Mutating a minibinder against acetolactate synthase

The target was acetolactate synthase from Roseobacteraceae, possibly a single domain of it: MKRLTRYKHARAESHARAIPERGAHLWVWGRAFVSAVLTLSSPAFAQSENLLPVPSGQPVHLSDVLLDNNPGELWVRFRFIAPKIGSTVGRIGYDVASADMEHLCQTLAVAYVAKYELDPARIVISLSDRSIEFGRSEPDATQFFEAYRLEQSQCIWEGL

The starting binder had 63 residues: MKIFLRYAEEIDGKYIEHKLQAEMKGDYWLVIIKASNGDSVEFTITEEELRALLAKIGEPNNF

This is the structural model for those sequences.
């Protein structure tokens, strides 16, 4: 019934800064050993390579980009992981995160659709506190959504 | 699960922003919608009804 085209963005498509990690940085283990540690997604500063800067300063990284034609028009869904939106301590609420989502649309999403010559009717930005499968209801998850229209390379929130 | 979003409704030529939150409560969802004008409604619906409500911006919900 539903068809989703996942546009893989796995290699280095985030603007996250590649900051050398703390600890045994250089010559203890070389970059290869550090890379293996990063694949474990440790909460240490090593995973900051995938983090995207947003106004709130919360950690955010891109999880998926989906080309969704099921609404009868093209929607490009940018799905991000932002653990603090579901946290009980230091939680980032929707009003604060709304500015983060607008920023992600205006910077990352605009560049992405231009790079791949997409013409979406809508850009959807979502934050989730954890990885969840698209279309599933995960009991303990928190998600924030905003939809934008793209006009002259600007993300315009105009509601439904 | 908790879902948060906002949408606009045009009333008398003006856009009113609505902030929607939905929380899964076992077999049903508790929905709260707060409008920028101070109005608020709270109701419960099934997951199928929630997906239909969010057809415009939520997770895939084409029926």
């Amino acid at each position: 019934m539903k068809r989703l085209t996942r546009y893989k963005h796995a290699r280095a498509e985030s603007h996250a800064r590649a900051i050398p990690e703390r600890g045994a940085h250089l010559w203890v283990w070389g970059r290869a050993f550090v890379s293996a540690v990063l694949t474990l997604s440790s909460p240490a500063f090593a995973q900051s390579e995938n983090l995207l800067p947003v106004p709130s300063g919360q950690p955010v990284h891109l999880s998926d980009v989906l080309l969704d034609n099921n609404p009868g028009e093209l929607w490009v869904r940018f799905r991000f992981i932002a653990p603090k939106i579901g946290s009980t301590v230091g939680r980032i609420g929707y009003d604060v995160a709304s500015a983060d989502m607008e920023h992600l649309c205006q910077t990352l999403a605009v560049a992405y659709v231009a790079k791949y010559e997409l013409d979406p009717a809508r850009i959807v930005i979502s934050l989730s506190d954890r990885s969840i499968e698209f279309g599933r209801s995960e009991p303990d998850a928190t998600q924030f959504f905003e939809a934008y229209r793209l006009e002259q390379s600007q993300c315009i929130w105009e509601g439904l | 699960m908790k879902i948060f979003l906002r949408y606009a409704e045009e009333i008398d030529g003006k856009y009113i922003e609505h902030k929607l939150q939905a929380e899964m409560k076992g077999d049903y969802w508790l929905v709260i919608i707060k409008a920028s004008n101070g109005d608020s409604v709270e109701f419960t619906i099934t997951e199928e009804e929630l997906r239909a409500l969010l057809a415009k911006i939520g997770e895939p919900n084409n029926f």

At the site, the binder's first strand paired with the target strand through Q143 and F145. Around it lay the target's helical residues Y94, D95 and S98, a loop from F134 to A141, and W157 near the C-terminus. Every structure and binding effect described here was predicted by computation, not measured. Each candidate was compared with the parent sequence, meaning the best design up to that point.

We begin with E59Q, in the binder's C-terminal loop, where the glutamate rested against the target's F145. With E59Q in place, the target was predicted to be engaged better than by the starting design. The pose shifted, Q59 only grazed target W75 and A147, and binder R51 lost its hydrogen bond to the G135 backbone. Removing a charge beside an aromatic surface may have helped. This became the parent sequence.

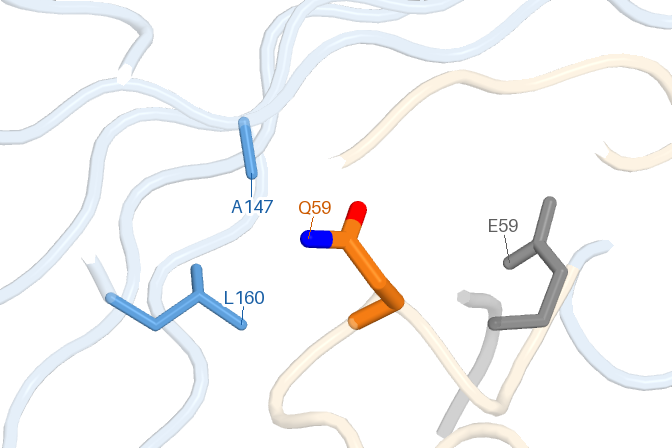
E59Q near target A147 and L160, with the old binder laid onto the new pose; close-ups show the old side chain in gray, the new in orange and target residues in blue. Each close-up shows one of several predicted models, with close polar atoms joined by dashes; a bond that most other predictions lack is treated as absent in the text.

L5D changed a first-strand leucine that also lay against target F145. Carrying it, the binder formed a far weaker predicted interaction than the parent sequence did. No reliable pose emerged. A carboxylate is costly to bury and was probably a poor partner for that ring.

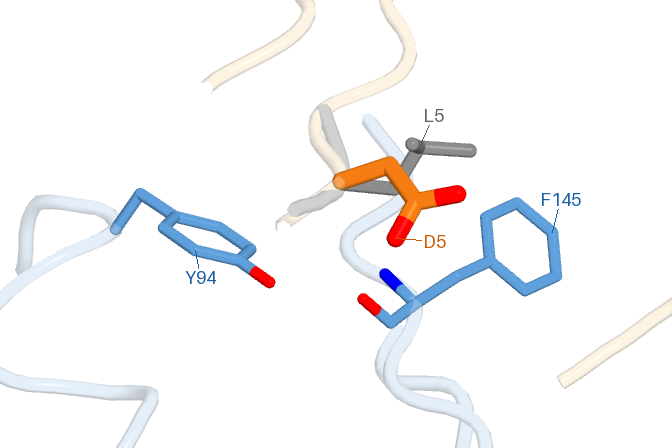
L5D near target Y94 and F145, with the variant laid onto the earlier pose.

F63Y altered the binder's last residue, which touched target F145 and made backbone hydrogen bonds with G135 and R136. Predicted binding after F63Y was about on par with the parent sequence, which was retained. The tyrosine kept the F145 contact but not those bonds, while binder R51 regained G135 and P60 reached W75. The ring may have been what mattered.

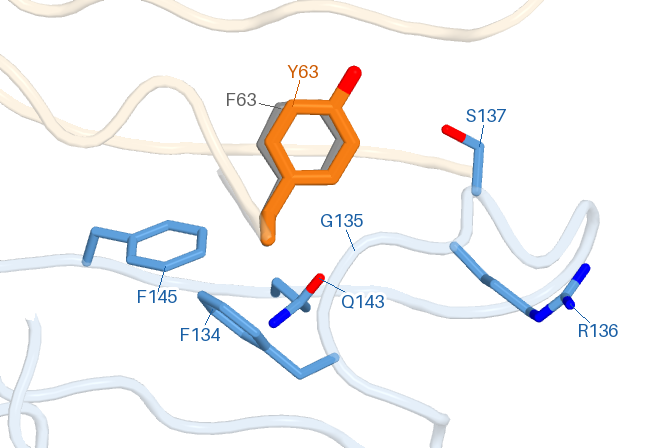
F63Y beside target F134 through S137, Q143 and F145.

Next door, N62F replaced a loop asparagine that leaned on target F134. Bearing this substitution, the binder was expected to bind less strongly. The new ring met F145 instead. Despite gains at binder M1 and R51, P60 lost target V124 and F145, and G58 lost its backbone hydrogen bond to R122. The bulky ring seemingly displaced its own loop.

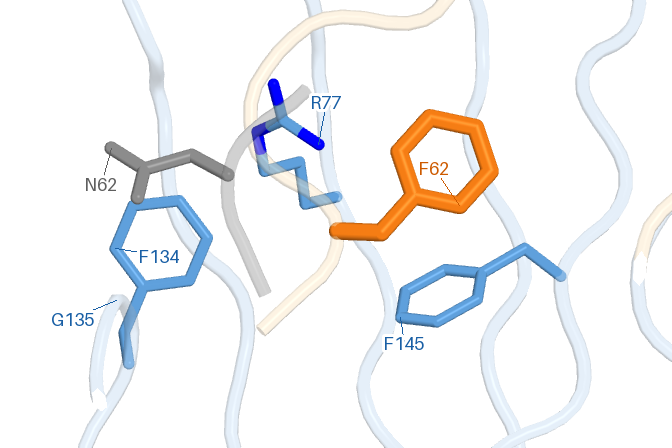
N62F with target R77, F134, G135 and F145.

Y15F removed the hydroxyl from a second-strand tyrosine that contacted target E158 and G159. Here, predicted binding stayed roughly put, and the parent sequence stood. The pose shifted and F15 kept only G159, suggesting that neither the hydroxyl nor the E158 contact contributed much.

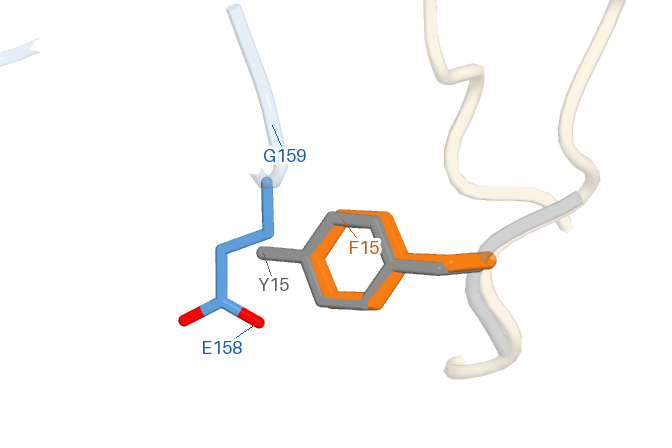
Y15F beside target E158 and G159.

Y7T shortened a first-strand residue that only brushed target W157. With Y7T in place, the modelled binder engaged the target far worse. The threonine skimmed W157, G159 and L160, while binder R6 lost its packing against E146 and G58 its bond to R122. Such a faint original contact hardly explains the drop; perhaps the tyrosine supported the binder's own structure.

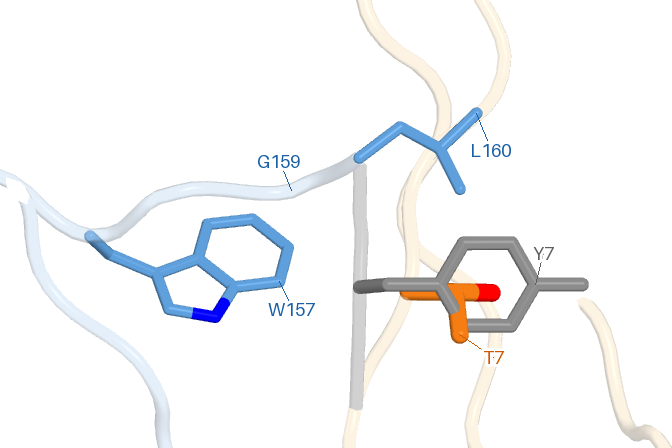
Y7T near target W157, G159 and L160.

E17Q neutralized a second-strand glutamate lying against target W157. The computed interaction of this candidate roughly matched that of the parent sequence, so it was not adopted. Glutamine kept the contact, and binder P60 picked up W75. The charge was apparently dispensable here.

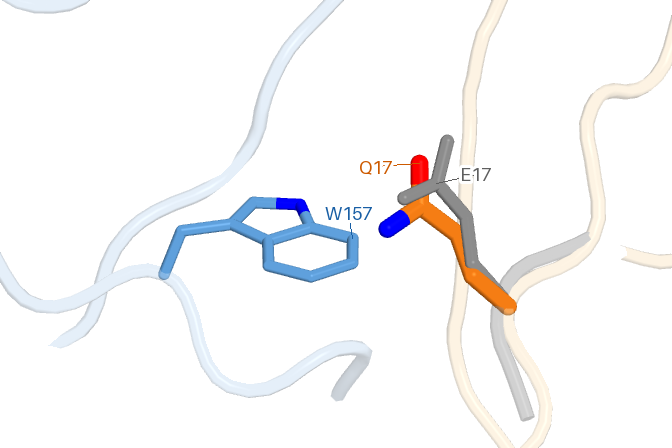
E17Q beside target W157, with the old binder laid onto the new pose.

R6Q replaced a first-strand arginine that formed a salt bridge with target E146, lay against Y94 and W157, and hydrogen-bonded to Y94 through its backbone. Predicted binding after R6Q was far worse than that of the parent sequence. The candidate could not be placed with confidence. Shorter and uncharged, glutamine cannot form a salt bridge and probably covered the aromatic rings less well.

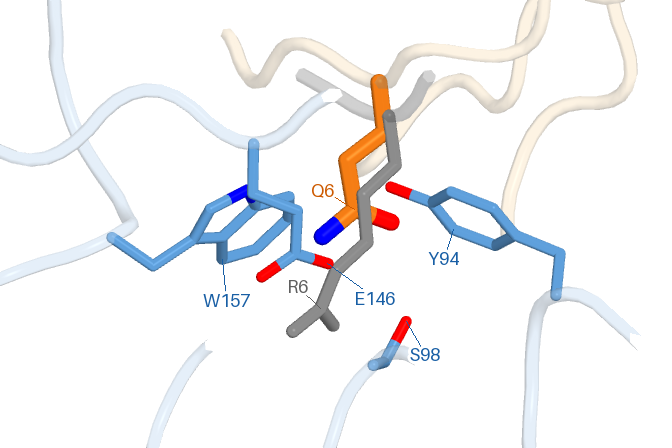
R6Q near target Y94, S98, E146 and W157, with the variant laid onto the earlier pose.

F63V returned to the terminal phenylalanine, with its F145 contact and backbone bonds to the target loop. Bearing valine there, the binder was predicted to bind much less strongly. V63 merely grazed G135 and S137, and new contacts from binder M1 and R51 did not compensate. Unlike tyrosine, valine was presumably too short to reach F145.

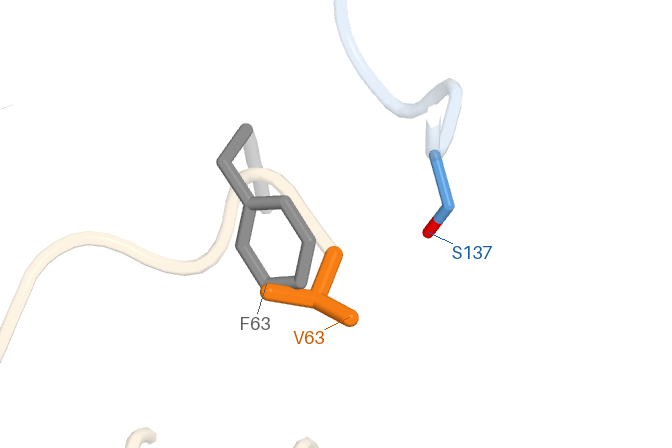
F63V near target S137, with the old binder laid onto the new pose.

L5F enlarged the strand leucine that sat against target F145. Expected binding hardly moved, and the parent sequence was kept. The phenylalanine preserved that contact, while binder P60 gained W75 and R6 lost packing against E146. Set beside L5D, this suggested that a hydrophobic side chain mattered more than its exact shape.

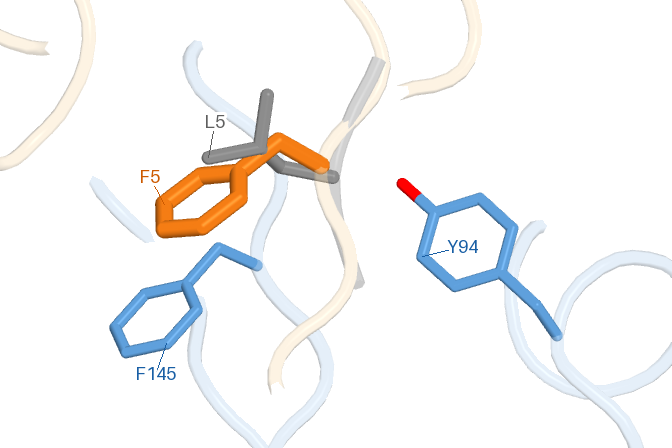
L5F near target Y94 and F145, with the old binder laid onto the new pose.

F4E changed a first-strand residue whose ring nestled among target Y94, T142 and F144, and whose backbone paired with Q143 and F145. With F4E in place, predicted engagement was far worse. No dependable pose was found. A charge in this largely aromatic pocket likely sacrificed the packing and unsettled the strand pairing with it.

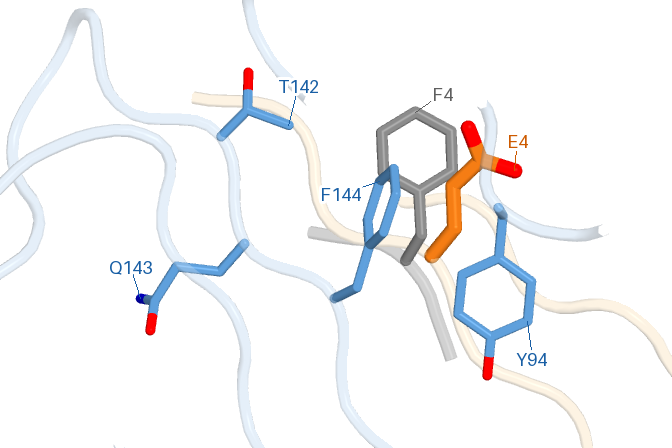
F4E near target Y94, T142, Q143 and F144, with the variant laid onto the earlier pose.

Y7K put a long, charged side chain in place of the tyrosine that brushed target W157. This candidate's modelled interaction was far weaker than that of the parent sequence. The lysine made only glancing contact with W157 and G159, which again left the drop unexplained. Both lysine and threonine lack the ring, so it may have had a structural role.

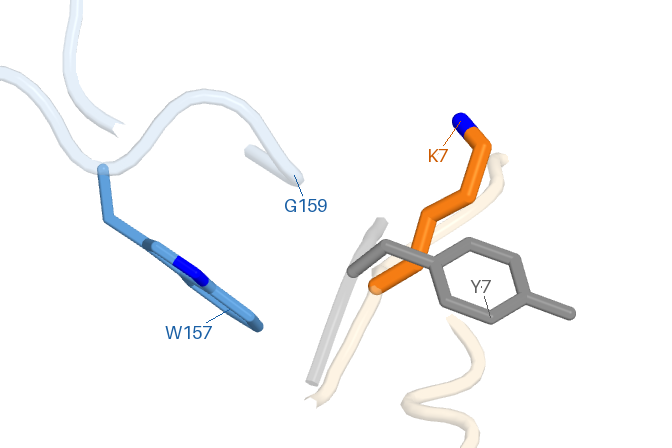
Y7K near target W157 and G159.

F63W put a larger ring at the terminus, where phenylalanine met target F145 and bonded to the G135 and R136 backbones. Predicted binding after F63W was better than that of the parent sequence. In a shifted pose, W63 kept F145 and the G135 bond, lost the R136 bond and added a hydrogen bond to S137. Binder M1 gained Q143 and R51 regained G135, but both had also happened with valine. The likelier reason was tryptophan's broad aromatic surface together with the new bond. This became the parent sequence, carrying E59Q along.

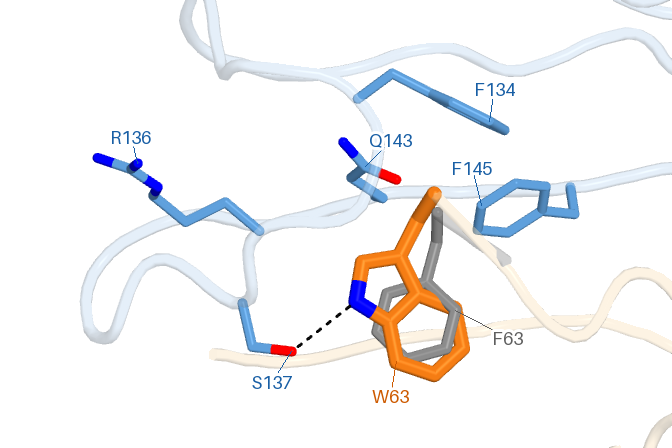
F63W with target F134, R136, S137, Q143 and F145, with the old binder laid onto the new pose.

S40V changed a serine in the binder's fourth strand that had no consistent contact with the target. Bearing S40V, the binder was predicted to bind with essentially unchanged strength, and the mutation was left behind. Valine made no lasting contact either, as fits a position outside the interface.

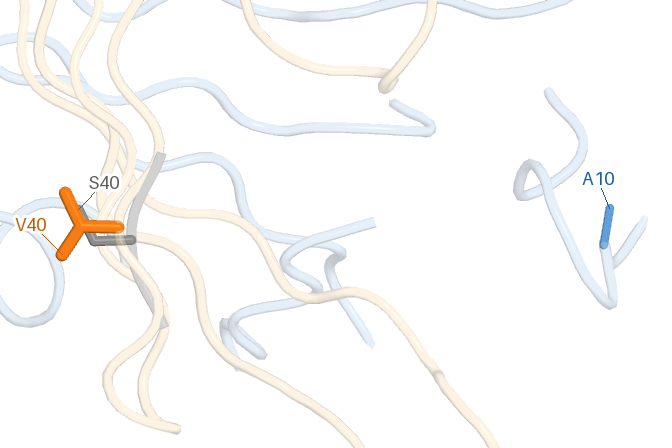
S40V with target A10.

A8N placed a polar side chain where a first-strand alanine touched target W157. Computed binding stayed about level, leaving the parent sequence unchanged. The asparagine also touched W157, so there seemed to be room for an amide but little to gain from it.

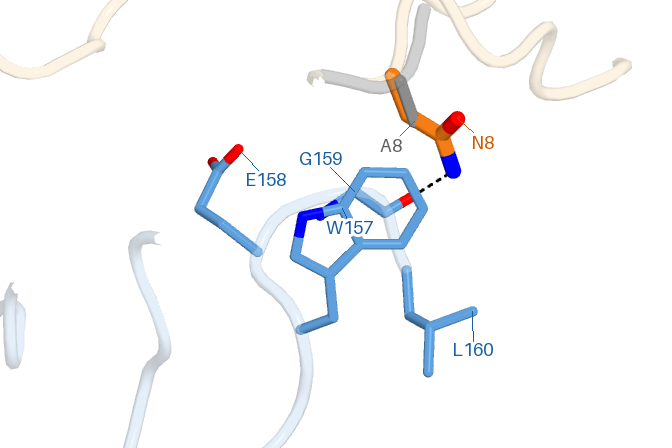
A8N beside target W157, E158, G159 and L160.

P60Q replaced a loop proline that rested against target V124 and F145. With P60Q in place, the target was predicted to be engaged less well than by the parent sequence. Glutamine kept F145 but lost V124. Proline's compact, nonpolar ring probably fitted this patch better and may also have stiffened the loop.

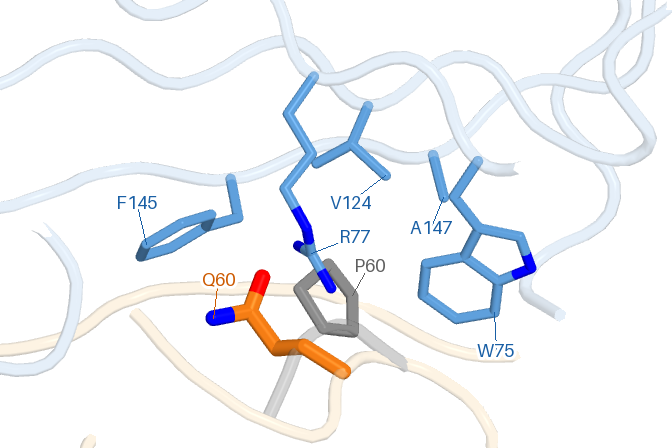
P60Q with target W75, R77, V124, F145 and A147.

The best design overall carried E59Q and F63W. It had a confidently modelled interface and was predicted to bind far better than the starting design: MKIFLRYAEEIDGKYIEHKLQAEMKGDYWLVIIKASNGDSVEFTITEEELRALLAKIGQPNNW

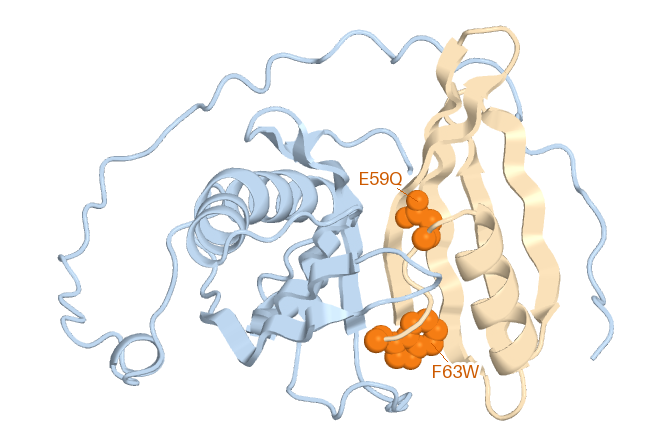
The whole final complex, with the target in pale blue, the binder in pale orange and the side chains that differ from the start as orange spheres.

So what did this target want? The predictions favored a binder strand paired with target Q143 and F145, carrying phenylalanine at position 4 for the pocket by Y94 and F144, leucine or phenylalanine at 5 against F145, and arginine at 6 to reach E146. Tyrosine was best kept at 7, although its contacts did not show why.

In the binder's C-terminal loop, they favored neutral glutamine at 59, proline at 60 against target V124 and F145, asparagine at 62 by F134, and an aromatic residue at 63, preferably tryptophan. Positions 8, 15, 17 and 40 tolerated the mutations tried without a clear gain. The changes they disfavored were acids at 4 or 5, losing the arginine at 6 or the ring at 7, giving up the proline at 60, a bulky ring at 62, and a small side chain at 63.